Q: The target is a DUF2188 domain-containing protein from Bacteroidota, possibly just one domain of it: MPWYNGDYPPSYKNQPKYLRDKATEIANEVLKTTGNEGEAIATGLKQARKHFEHHPEEIPKNEK

The starting binder is this nanobody: EVQLVESGGGLVQPGGSLTLSCAASGSISGFNIMAWYRQAPGKKRELVAGILLETITKYMDSVKGRFTISRDNAKNSVYLQMNSLRAEDTAVYYCAAGKSLSFLDEEAYDYWGQGTLVTVSS

Predicted starting complex, target first:
């Protein structure tokens, strides 16, 4: 089931909010595409980290 | 602004193969969704195959096992290998790309090619 309305995979619990939000957004789209929750969760976090590596300006200053 | 140009369409007999190419005028590394759509005369355009986040592929059921989508960022290109072609595969094939993550939403694809005609006929 997708994670909406501020929800997120439990394994993202200790990630900074900006990273958790992006990872959850990606995970939702992967889950809708593949139906595979484990793949969605792993891909979401991996791709969110990659995104902010290439776009560090999008990291909120108060959550570094 | 990136432009997409399809090539490789043509006339082929049932059971034959074609490779479609989609060349982008710029880098495709920023596109999170890339896909091939097709439209047969009198029918709605439909998703044939797509790639989400460079590696996650999805195929419509009728082409699974026969078609393979691939993406080459170094060449700014997307390919559709079409094998075991059938008359029902006859359509104009469009390359599409978008920066959003909404892979299954046709309206999320902001960039479209002009199309390449594939005709499968005896």

How does it sit, numbering each chain sequentially?

A: It rests against a helical surface. In CDR2, L52 touches target E29 and V30, while L53, I56 and K58 meet target Q47, V30 and T33, respectively. In CDR3, L101 lies against target E25, I26 and E29, and F103 against target T33. All structures and binding effects here are computed, not measured.

Q: What happens with the substitution L52->D, at the binder leucine touching target E29 and V30?

A: Predicted affinity decreases sharply, and the candidate has no reliable pose. Aspartate probably suits neither the nonpolar valine nor the negative glutamate.

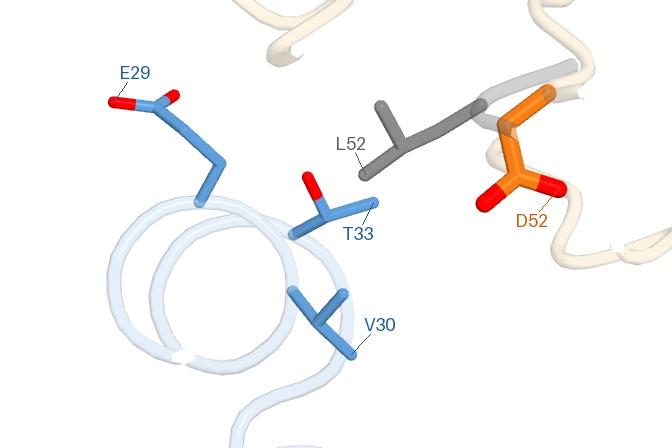
Binder L52->D, overlaid on the starting pose, with the old side chain gray, the new one orange, and target E29, V30 and T33 blue. Only one of the repeated predictions is pictured each time, with dashes for its possible hydrogen bonds; the text follows the consensus of the predictions, so the two can differ.

Q: Binder L53 touches only target Q47. What about L53->F?

A: Predicted affinity increases, making this the parent, the design that further substitutions build on. The ring keeps target Q47 and adds I26 and T43, likely covering nonpolar surface beyond leucine's reach. Elsewhere, binder I56 gains target T33, while binder L52 and L101 lose target V30 and E29, respectively.

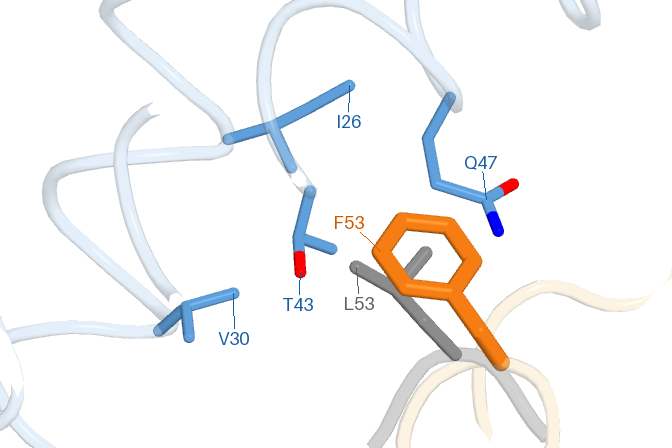
Binder L53->F with target I26, V30, T43 and Q47.

Q: In this parent, F103 lies against target E29 and T33. How does F103->N fare?

A: There is a large decrease in predicted affinity, and the binder cannot be placed with confidence. A small polar amide may be a poor replacement for nonpolar packing.

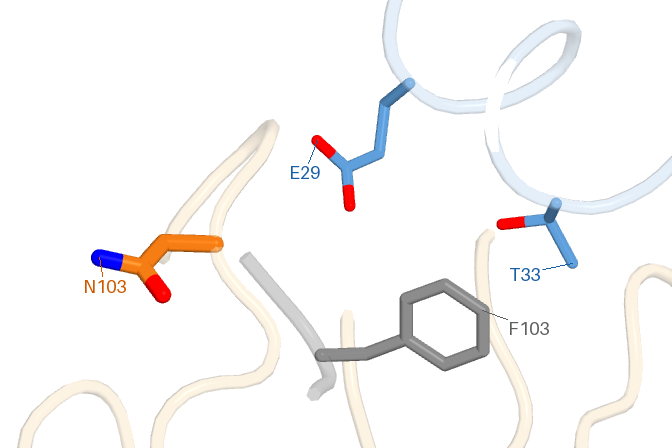
Binder F103->N, overlaid on the parent's pose, with target E29 and T33.

Q: And replacing the same ring through F103->I?

A: This increases predicted affinity and becomes the parent. I103 touches only target T33, while binder L101 regains target E29. The position seems to need nonpolar character more than a ring.

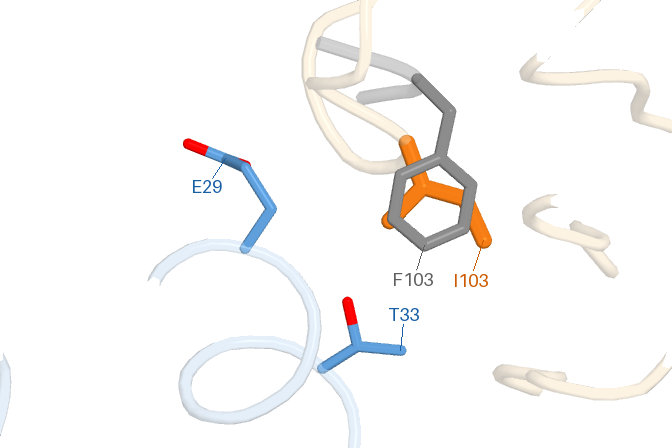
Binder F103->I with target E29 and T33.

Q: Binder L101 contacts target E25, I26 and E29. What does L101->R do?

A: Predicted affinity decreases. Arginine forms salt bridges with both target glutamates and still touches I26, but it also approaches the target's positive K22. That repulsion, plus the cost of stripping water from charges, may outweigh the bridges.

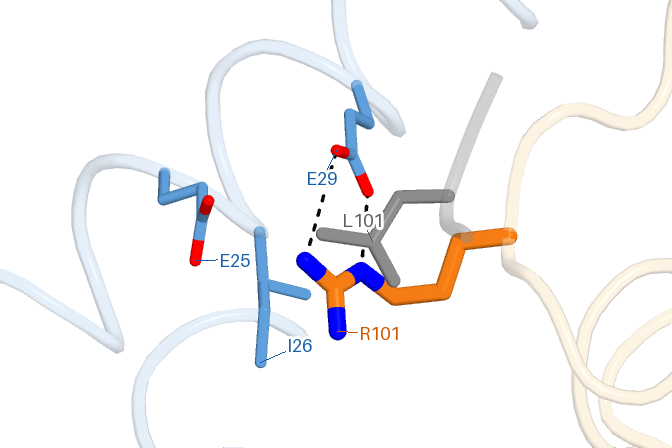
Binder L101->R with target E25, I26 and E29.

Q: What about L101->Y, against those same three residues?

A: Predicted affinity increases, and the tyrosine joins F53 and I103 in the parent. It keeps all three contacts and adds target K22, although binder I56 loses a contact with target E39. A broad, uncharged ring plausibly fits along the carbon stems of these charged side chains.

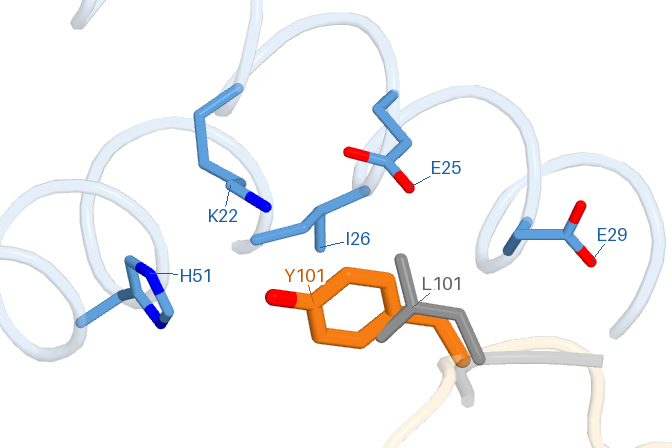
Binder L101->Y with target K22, E25, I26, E29 and H51.

Q: Binder F53 spans target I26, T43 and Q47. What follows from F53->T?

A: A steep decrease in predicted affinity. Threonine retains only target Q47, presumably being too short for the others. Binder K58 picks up target T33 without making up the difference.

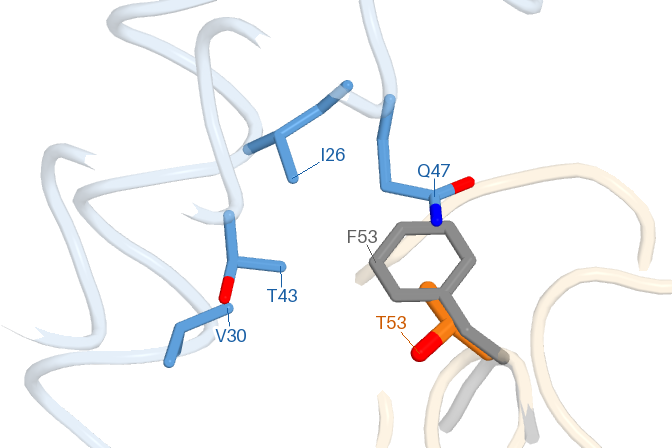
Binder F53->T with target I26, V30, T43 and Q47.

Q: And F53->Y, which adds a hydroxyl to that ring?

A: Predicted affinity decreases greatly. Tyrosine touches the same three target residues, and binder I56 gains target T43, so the contacts do not explain it. Perhaps the hydroxyl is crowded, or buried without a hydrogen-bond partner.

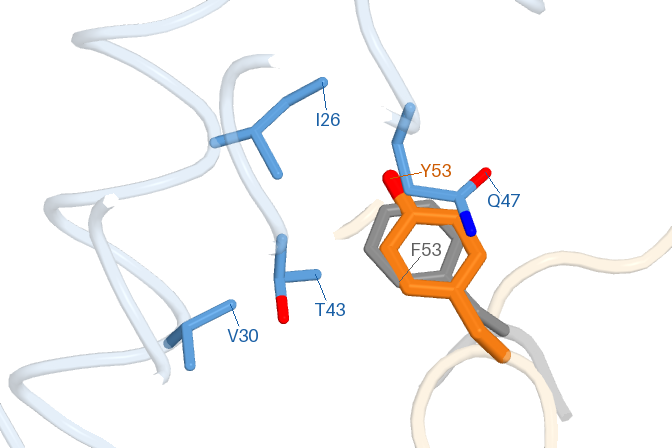
Binder F53->Y with target I26, V30, T43 and Q47.

Q: Binder L52 now touches only target V30. How does L52->D fare in this parent?

A: Again predicted affinity decreases sharply, with no dependable pose. The improvements elsewhere apparently cannot offset a charge at this nonpolar contact.

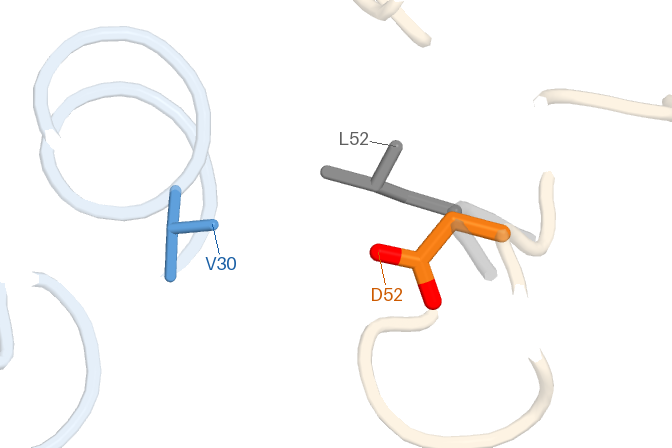
Binder L52->D, overlaid on the parent's pose, with target V30.

Q: Binder I56 rests on target V30 and T33. What about I56->K?

A: The candidate shows a large decrease in predicted affinity. Lysine forms a salt bridge with target E39 and touches V30, T34 and T43, but leaves T33; binder L52 gains target E29. Isoleucine's branched, nonpolar packing is probably worth more here than a charge pair.

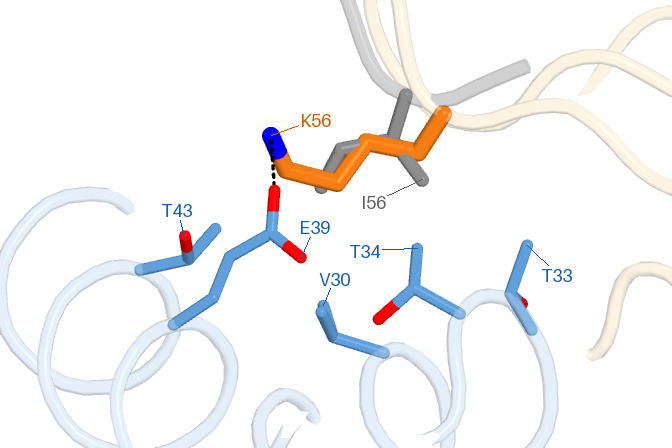
Binder I56->K with target V30, T33, T34, E39 and T43.

Q: E54, in CDR2, makes no lasting contact with the target. What does E54->Q do?

A: Predicted affinity is essentially unchanged, and the parent keeps E54. Glutamine finds no consistent partner either, suggesting that this charge matters little.

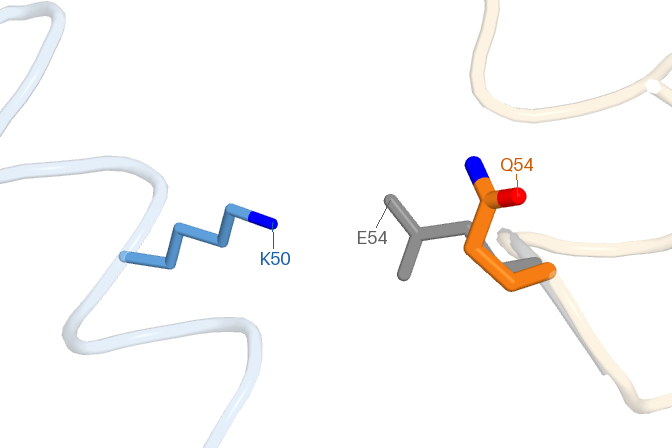
Binder E54->Q with target K50.

Q: What if F53->N replaces the binder ring lying on target I26, T43 and Q47?

A: That decreases predicted affinity. Asparagine hydrogen-bonds to target Q47 but gives up I26 and T43. Among other shifts, binder Y101 loses target K22 and E25. The hydrogen bond seems not to repay the lost packing.

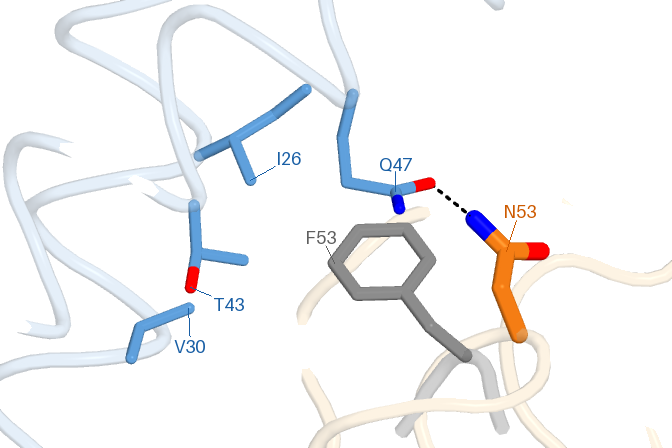
Binder F53->N with target I26, V30, T43 and Q47.

Q: And F53->L, restoring the starting residue there?

A: Predicted affinity decreases. Leucine reaches only target Q47, while binder L52 gains target E29 and binder Y101 loses target K22. This supports the idea that phenylalanine's reach matters.

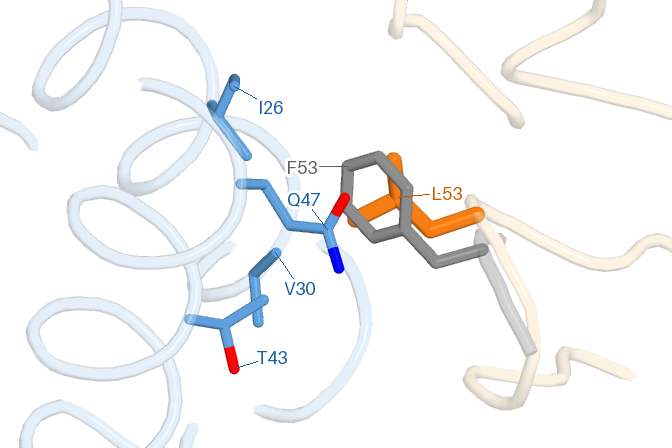
Binder F53->L with target I26, V30, T43 and Q47.

Q: Returning to binder L52, on target V30, what comes of L52->W?

A: Predicted affinity decreases steeply. Tryptophan touches target E29, V30 and T33, but binder I56 shifts from target T33 to E39 and T43, and binder Y101 loses target K22. The bulky ring may unsettle its neighbours.

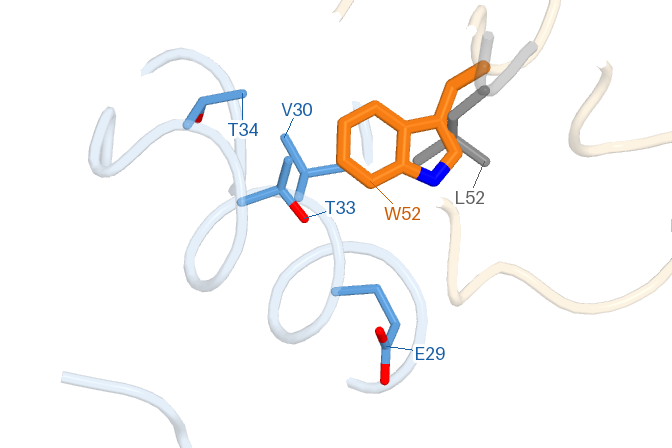
Binder L52->W with target E29, V30, T33 and T34.

Q: Binder Y101 covers target K22, E25, I26 and E29. How about Y101->H?

A: It brings a large decrease in predicted affinity. Histidine holds only target I26 and E29, so its smaller, more polar ring probably covers this patch too poorly.

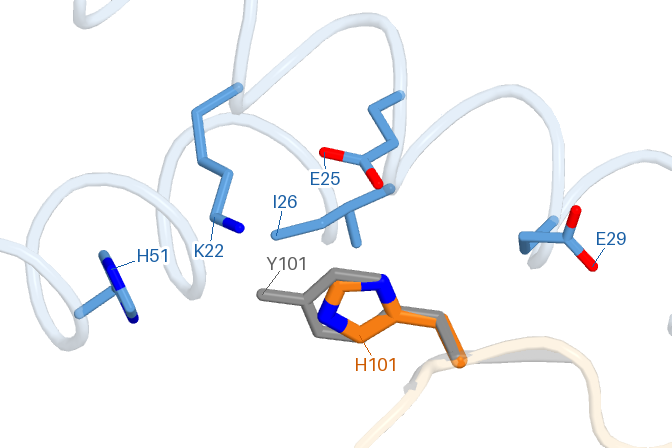
Binder Y101->H with target K22, E25, I26, E29 and H51.

Q: What does binder L52->F do at the contact with target V30?

A: Predicted affinity decreases, though less than with tryptophan. The ring touches target E29 and V30, binder I56 trades target T33 for T43, and binder K58 meets target T33. Extra bulk again seems to disturb the fit.

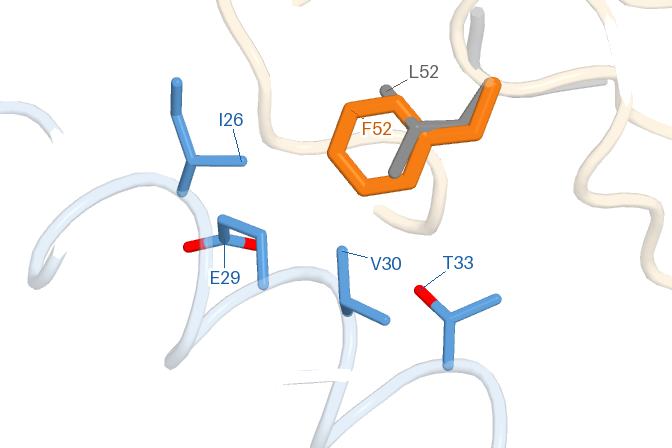
Binder L52->F with target I26, E29, V30 and T33.

Q: S102, in CDR3, only grazes target E29. What about S102->P?

A: Predicted affinity stays about level, so the parent keeps serine. Proline settles against target E29, with no evident benefit from that contact or its stiffer backbone.

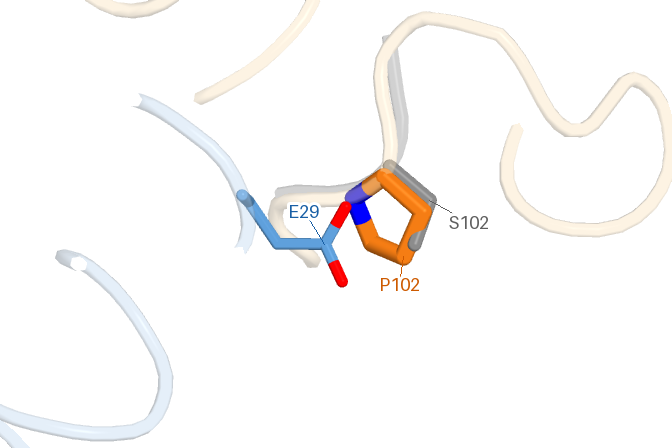
Binder S102->P with target E29.

Q: Which candidate is best overall?

A: The one carrying L53->F, F103->I and L101->Y. Its predicted affinity is far above the starting design's, and its interface is modelled with confidence.

Its sequence is: EVQLVESGGGLVQPGGSLTLSCAASGSISGFNIMAWYRQAPGKKRELVAGILFETITKYMDSVKGRFTISRDNAKNSVYLQMNSLRAEDTAVYYCAAGKSYSILDEEAYDYWGQGTLVTVSS

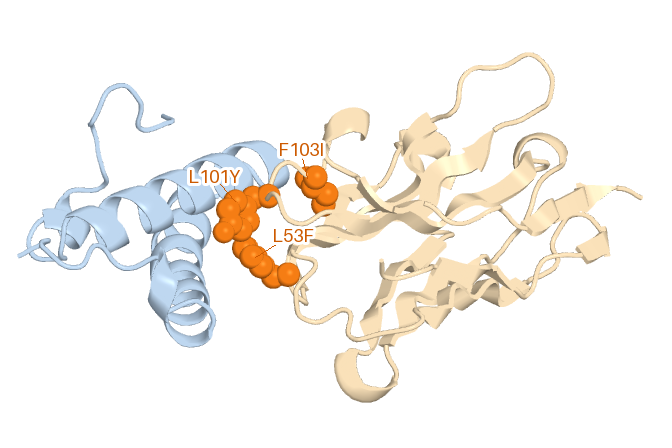
The whole final complex, with the target pale blue, the binder pale orange, and binder F53, Y101 and I103 as orange spheres.

Q: What does this target want from a binder?

A: The predictions favor uncharged side chains sized to fit its helices. In CDR2, that means leucine at 52 on target V30, phenylalanine at 53 across target I26, T43 and Q47, and isoleucine at 56 on target V30 and T33. In CDR3, they favor tyrosine at 101 along target K22, E25, I26 and E29, and a compact nonpolar isoleucine at 103 on target T33. Binder positions 54 and 102 each tolerate the one substitution tried.

On the binder, the predictions disfavor aspartate or large rings at 52, smaller side chains or a ring hydroxyl at 53, histidine at 101 and asparagine at 103. They also disfavor trading packing for positive charge at 56 or 101, even when salt bridges form.